The target is a thioesterase domain-containing protein from Alphaproteobacteria, possibly a single domain of it. Its site consists mostly of strands, with adjoining loops, and mixes hydrophobic and basic side chains.

Target sequence: MKLGEFTLPISISFGHCDPAAIVFYPNYFRWFDRCFHTFLAERAGGHKAICAQLGAKGIGLIDVKANFPSPAVEGDEMSLVLSIEKWSDKTLTLGYEGKVGDRVVVSGSEIRGLFIQKDGRMRAGEMAPLRALLDPLP

Starting antibody Fv: VH: QVQLQESGAGLVKPSETLSLTCGVAGGSIGFHDYSWIRQPPGKGLEWIGEIFYEGTTNYNPSLKSRVTISVDTSKSQFSLKLSSVTAADTAVYYCARGDLLNFDVSYLLYWGQGTLVTVSS VL: DIQMTQSPSILSASVGDRVTITCRASQSVSKYLAWYQQKPGKAPTLVIYDASNLQSGVPSRFSGTESGTEFTLTISSLQPDDFATYYCQQVKRAPLTFGQGTKLEIK

Structure prediction before any mutation:
């Protein structure tokens, strides 16, 4: 198991699909977010506990993008893989790849910030403390 | 691209509550700050307050007793209520969303077009 | 509360002039200062953030500087499109106060 990688299995149901019988695309973004929060729970006690420890209000989404190379349908079993792609001073970049078998049905990325309250304002905080919890390699 | 639009009644009677809604399109309502700003006719800009995604608010102390700002993430909307209005509350009301330029502090980058609210009998 | 005092209140100038608008904070706001342009009947638009950074799409004749608690907005060669009202705003600490504005008028 790679320390900066996490896999969430997703069973695709009828309710995830649009009238064309393929996954309604907003569900992929919901699955990215769920994958990230499950990763936080598995690695470091979950979003709430991490934020309390770091004095933060949230590990929030700054930007997201995705490509949909092929459709997924009801009954598909998707493996959604989260990877930590980059740590910068104030951002975390996450990569996502969802596969049904060998077929890629989604690829994407998220940029997230650590949001703290300082001087009565929401500010971007330093990533080093979060990195130490999620990706504790030298 | 992010777009904001104010809506609500343009005429409010004295002592009643001014109520406005700002719709947010072209982006998530996520971890952003959302603000209300007003401008009386021919006068300068006045910051009313802000709300963060998780519900934390900051209000201008001069208005704090009369102001409520709220967010509805399911509708991608945030709102302003200003109670006990007088003629002095007549202004163009703007909603705005902050952006973390250079990933440091938020600046009011996205503004609605503004809506005039007149307080009159 | 941090007060933002803007000067002058009204500035008359001609096309081609170099103009400077000043904003003074009552206490340190670090670099957390914005400049906005507002044309009649329109919402403000961001010109400068972080005291000196030019927002995307803003002409290079606009610039901002910081010295202590004093901030300036400079237009190096005034164009017809630049006649507007300008506001500074500090964003370090709530309430996020604006200066009172400078109306830039054609002479």

Residues are numbered sequentially along each chain, not by an antibody convention. All structures and outcomes were computed rather than measured, with each mutation's effect inferred from the predicted interface.

At the start, heavy-chain F31, F52, L100 and F103 covered a hydrophobic surface including target I62, F115 and M122. Heavy-chain D33 and E50 formed salt bridges with target R121, and heavy-chain D104 with target K90 and R123. Each trial modified the best design so far, the incumbent, and was compared with it.

Trial 1, heavy-chain D33N+E54N with light-chain Y32R, was predicted to be deleterious. The variant could not be placed reliably, leaving only the old contacts as evidence. Heavy-chain D33 had paired with target R121, and light-chain Y32 had hydrogen-bonded to target R123. Removing acids and adding an arginine plausibly suited this basic site poorly.

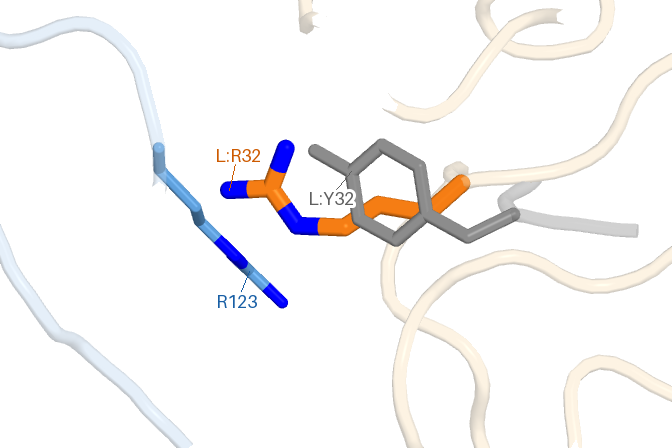
Light-chain Y32R beside target R123, with the old side chain gray, the new one orange and the target blue. In every panel, a dashed line is a polar contact in that particular model; the discussion ignores those that don't recur across predictions.

Trial 2 combined heavy-chain F103Y with light-chain R93S+A94K and was disfavored by the calculation. Heavy-chain F103 had rested against target I62 and T91, and light-chain R93 against target D119. Without a dependable structure, the loss could not be traced to any one mutation.

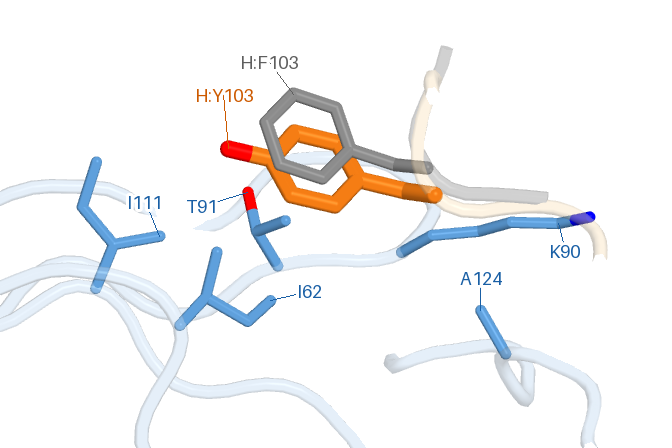
Heavy-chain F103Y near target I62, T91 and I111.

In trial 3, heavy-chain F31Y was predicted to be neutral. Either ring in this CDR-H1 position lay against target G58, G60 and F115, suggesting that the hydroxyl added little. The incumbent stayed.

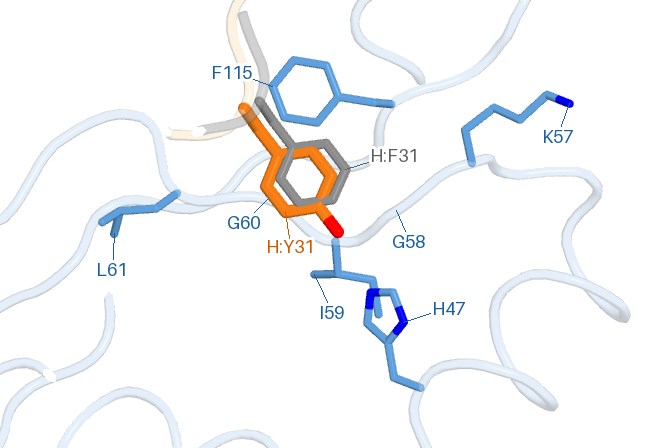
Heavy-chain F31Y near target G58, G60 and F115.

Trial 4, heavy-chain T57A, was neither favored nor disfavored and was not retained. Consistent with this, neither residue at this CDR-H2 position made a persistent contact with the target.

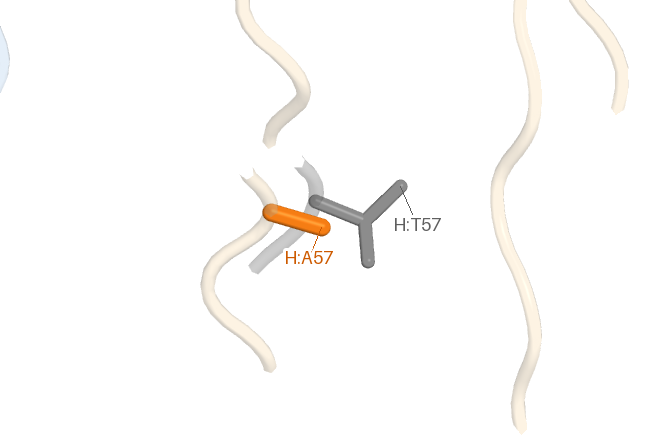
Heavy-chain T57A, with no target residue close enough to draw.

Trial 5 introduced heavy-chain F31S, which was predicted to be beneficial. Serine still touched target G60 and F115, and it now hydrogen-bonded to the backbone of target L61 through both its own backbone and its hydroxyl. A small polar residue probably let the loop approach a strand that the aromatic rings had held at a distance. This variant became the incumbent.

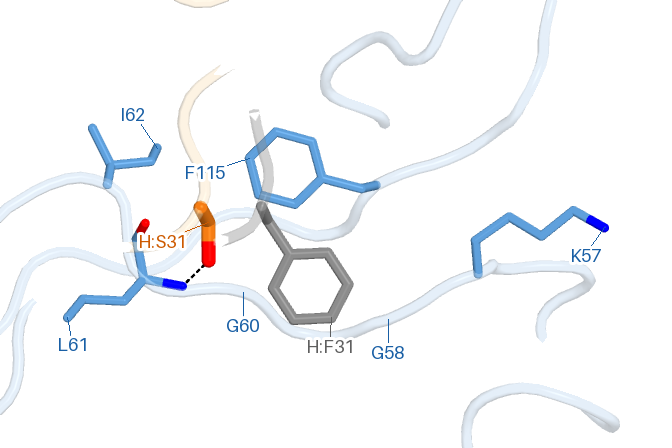
Heavy-chain F31S beside target G60, L61 and F115.

In trial 6, heavy-chain Y53H+N58Q+F103Y was favored by the calculation and carried forward. Heavy-chain H53 had no lasting contact, Q58 lay against target G120 without the former hydrogen bond, and heavy-chain Y103 kept the contacts with target I62 and T91. Elsewhere, light-chain A94 gained a backbone hydrogen bond with target D119. That bond may have helped, but the contacts singled out no mutation. F103Y had also appeared in trial 2, so a disfavored combination need not rule out its members.

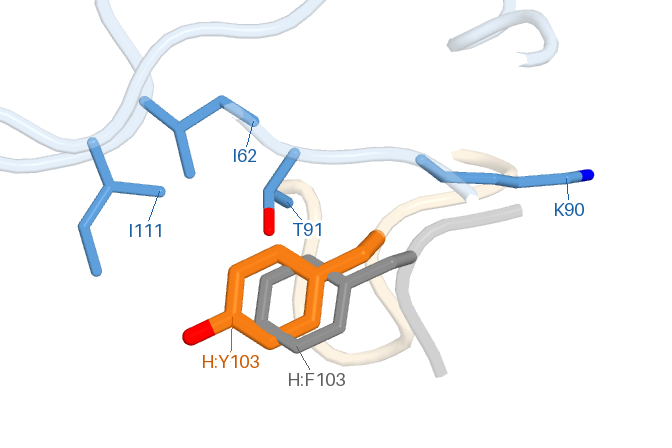
Heavy-chain F103Y among target I62, K90, T91 and I111.

Trial 7, heavy-chain S31T+T56I+D104W, was predicted to be strongly deleterious and gave no trustworthy binding geometry. Heavy-chain S31 had bonded to target L61, and heavy-chain T56 had touched target M122. Replacing the CDR-H3 aspartate that bridged target K90 and R123 with a bulky neutral ring was a likely cause, although it was not isolated.

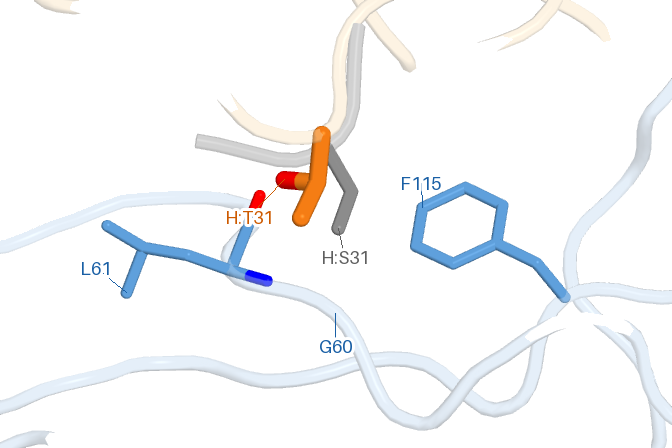
Heavy-chain S31T, superimposed on the incumbent's pose, near target G60, L61 and F115.

Trial 8 made the single mutation light-chain Y32Q, and the calculation strongly disfavored it. This CDR-L1 tyrosine had hydrogen-bonded to target R123. Glutamine can also form hydrogen bonds, so the ring's reach and flat surface probably mattered, though the variant's placement was too uncertain to confirm this.

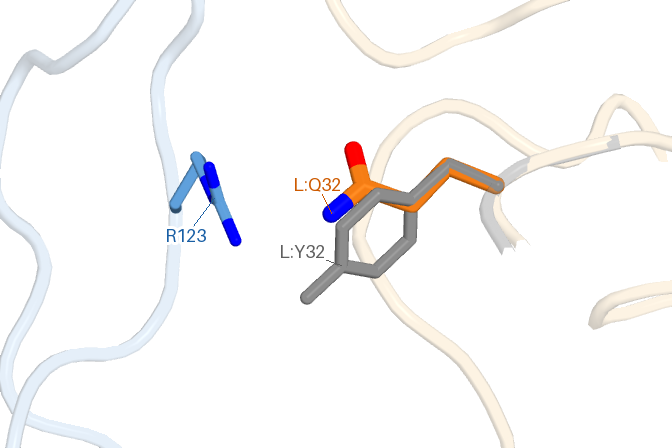
Light-chain Y32Q, overlaid on the incumbent's pose, beside target R123.

For light-chain L96W, in trial 9, the predicted effect was severely deleterious. The CDR-L3 leucine had sat against target R121. No reliable complex emerged, but tryptophan may have been too large for the space around that arginine.

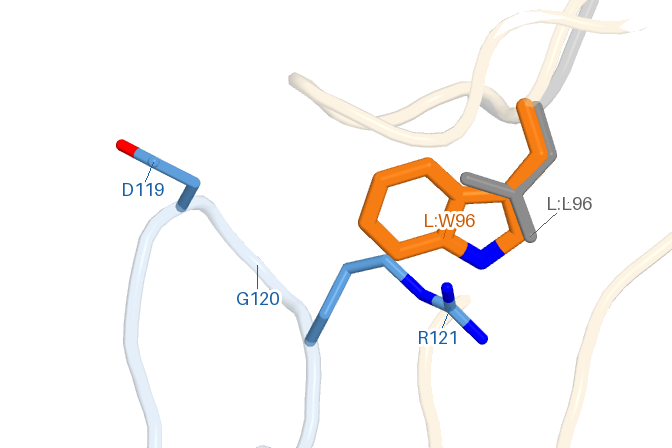
Light-chain L96W, superimposed on the incumbent's pose, near target D119, G120 and R121.

Trial 10, heavy-chain D104Y, was heavily disfavored. Aspartate had paired with target K90 and R123 while its backbone bonded to target A124. Although the new contacts could not be assigned, this trial isolated the position. Lost charge, added bulk or both could account for the result.

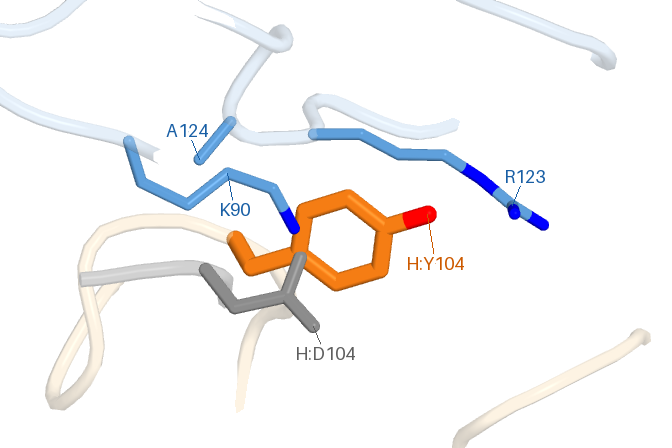
Heavy-chain D104Y beside target K90, R123 and A124.

In trial 11, heavy-chain S31I was predicted to be deleterious. Isoleucine preserved the packing against target G60 and F115 and the backbone-to-backbone bond with target L61, but it had no hydroxyl to offer that strand. The comparison suggested that serine's side-chain hydrogen bond, perhaps along with its small size, was useful.

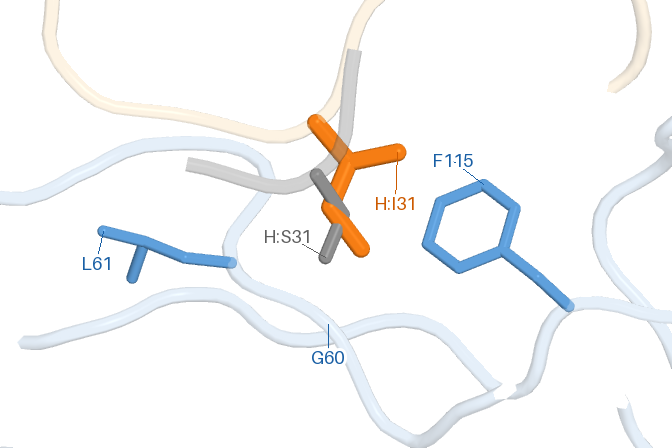
Heavy-chain S31I near target G60, L61 and F115.

Trial 12 introduced heavy-chain S106Y, which the calculation strongly favored. The backbone of this CDR-H3 residue stayed bonded to target R121. Its side chain gave up a hydrogen bond to that arginine and instead lay against target F115, while heavy-chain S31 lost contact with target G60. Covering hydrophobic surface with a ring apparently outweighed both losses, and the variant became the incumbent.

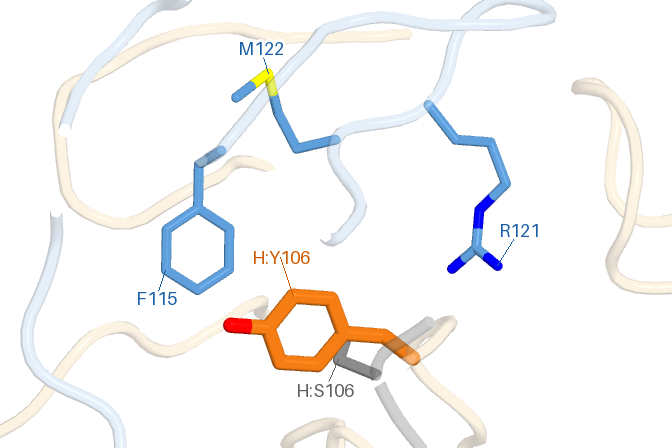
Heavy-chain S106Y among target F115, R121 and M122.

Trial 13, heavy-chain D33I+Q58S+Y106F, was predicted to be beneficial and replaced the incumbent. Heavy-chain D33 by then only grazed target R121, as did the isoleucine, so no salt bridge was sacrificed. Heavy-chain S58 restored a hydrogen bond to the backbone of target G120, and heavy-chain F106 reached target M122 as well as F115. Heavy-chain E50 and L100 also gained packing against target R121 and A124, respectively. A closer overall fit was a reasonable explanation, with the individual contributions unresolved.

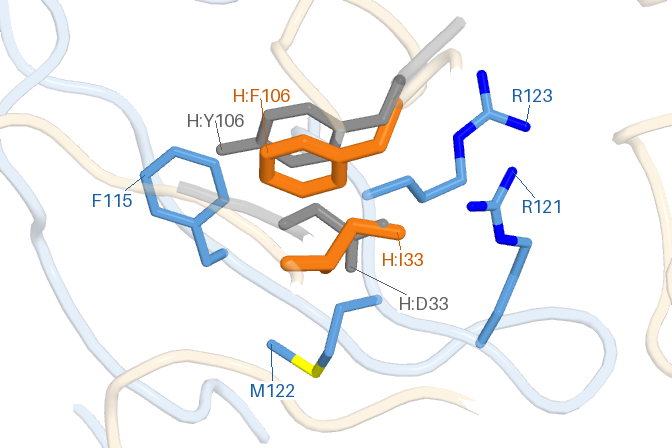
Heavy-chain D33I+Y106F near target F115, R121, M122 and R123.

In trial 14, heavy-chain T56K+D104V with light-chain K92H was disfavored. Heavy-chain K56 added a hydrogen bond to target Q117, and the backbone of light-chain H92 bonded to target R123. Heavy-chain V104 kept the backbone bond with target A124 but could not form the salt bridges, and light-chain Y32 lost its bond to target R123. The new polar contacts seemingly did not compensate for the old ones.

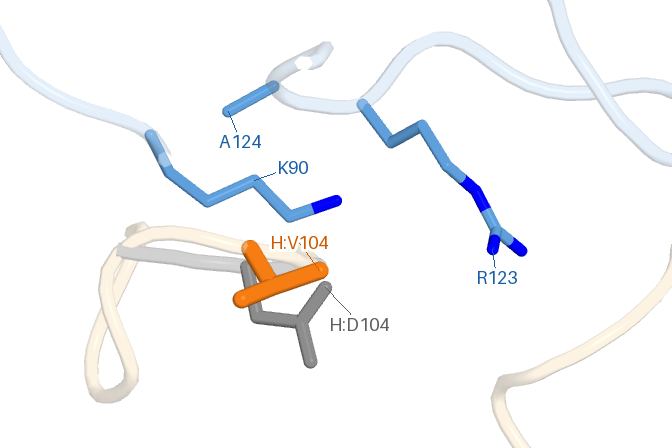
Heavy-chain D104V beside target K90, R123 and A124.

Trial 15, heavy-chain E54L+T56I+L100K, was predicted to be highly deleterious. Heavy-chain position 54 stayed peripheral, and I56 added contact with target K57. Heavy-chain L100 had nestled among target I62, F115 and A124, whereas lysine retained only F115. Placing a charge on this nonpolar patch was the most plausible liability of the three mutations.

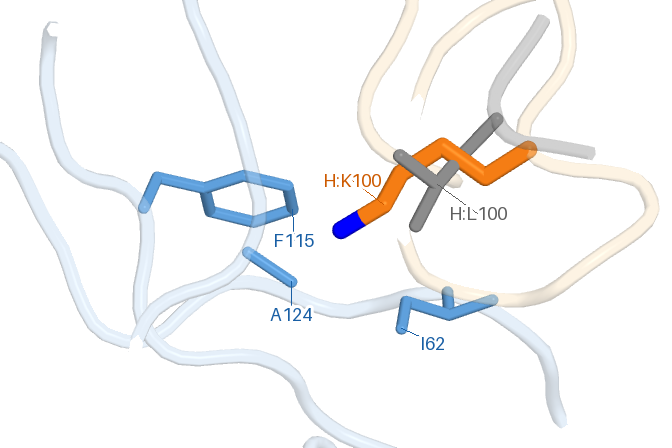
Heavy-chain L100K among target I62, F115 and A124.

Trial 16 tested heavy-chain Y103I+V105I+F106V, which the calculation strongly disfavored. Heavy-chain I105 still met target R123, but heavy-chain I103 largely lost the tyrosine's packing against target I62, T91 and I111. Heavy-chain V106 kept its backbone bond while losing target F115 and M122. Despite some new contacts elsewhere, the shorter branched side chains appeared unable to fill the space left by the rings.

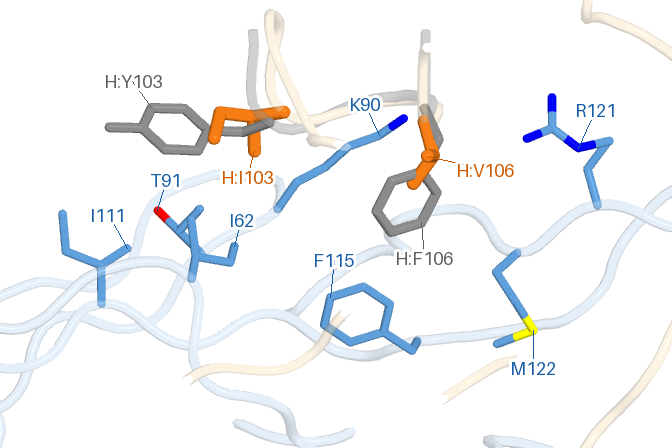
Heavy-chain Y103I+F106V near target I62, T91, I111, F115 and M122.

In trial 17, heavy-chain L100I+F106Y with light-chain V91F was predicted to be strongly deleterious. Heavy-chain I100 lost target I62 and A124, and heavy-chain Y106 lost target F115. Light-chain F91 kept the backbone bond to target R121, but heavy-chain E50 no longer packed against that arginine. Because heavy-chain Y106 had served well earlier, the altered branching of isoleucine or the added light-chain bulk seemed likelier causes, though neither was tested alone.

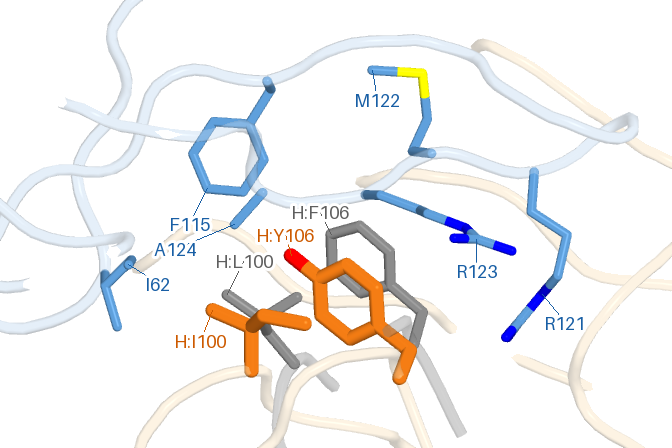
Heavy-chain L100I+F106Y near target I62, F115, M122 and A124.

The best design overall came from trial 13, and the calculation favored it far above the start. It carried heavy-chain F31S+D33I+Y53H+N58S+F103Y+S106F and an unchanged light chain.

Final sequence: VH: QVQLQESGAGLVKPSETLSLTCGVAGGSIGSHIYSWIRQPPGKGLEWIGEIFHEGTTSYNPSLKSRVTISVDTSKSQFSLKLSSVTAADTAVYYCARGDLLNYDVFYLLYWGQGTLVTVSS VL: DIQMTQSPSILSASVGDRVTITCRASQSVSKYLAWYQQKPGKAPTLVIYDASNLQSGVPSRFSGTESGTEFTLTISSLQPDDFATYYCQQVKRAPLTFGQGTKLEIK

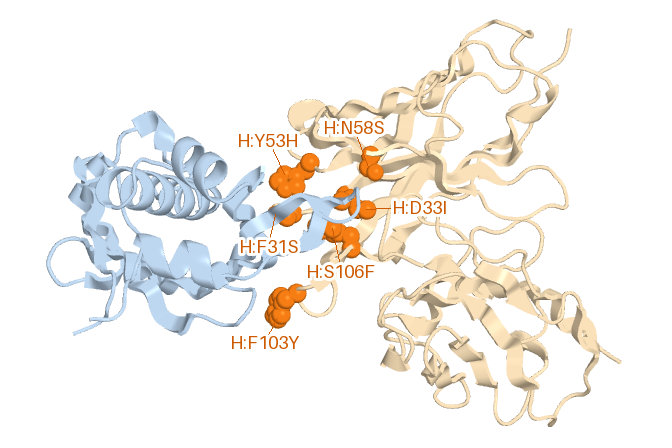
The final complex, with the target pale blue, the binder pale orange and side chains that differ from the start as orange spheres.

Against this target, the predictions favored a CDR-H3 that fitted the hydrophobic surface closely. That meant leucine at heavy-chain 100, an aromatic ring at heavy-chain 103 over target I62 and T91, and another at heavy-chain 106 over target F115 and M122. They also favored serine at heavy-chain 31, bonded to the backbone of target L61. Serine at heavy-chain 58 played a similar part at target G120, on less direct evidence.

Around the basic residues, the favored designs kept heavy-chain D104 paired with target K90 and R123, light-chain Y32 against target R123, and heavy-chain E50, which was never varied, and light-chain L96 beside target R121. The predictions argued against removing the acid at heavy-chain 104, replacing the ring at light-chain 32, or adding bulk at light-chain 96 or heavy-chain 31. Combined mutations also cautioned against lysine or isoleucine at heavy-chain 100 and against shrinking the CDR-H3 aromatics.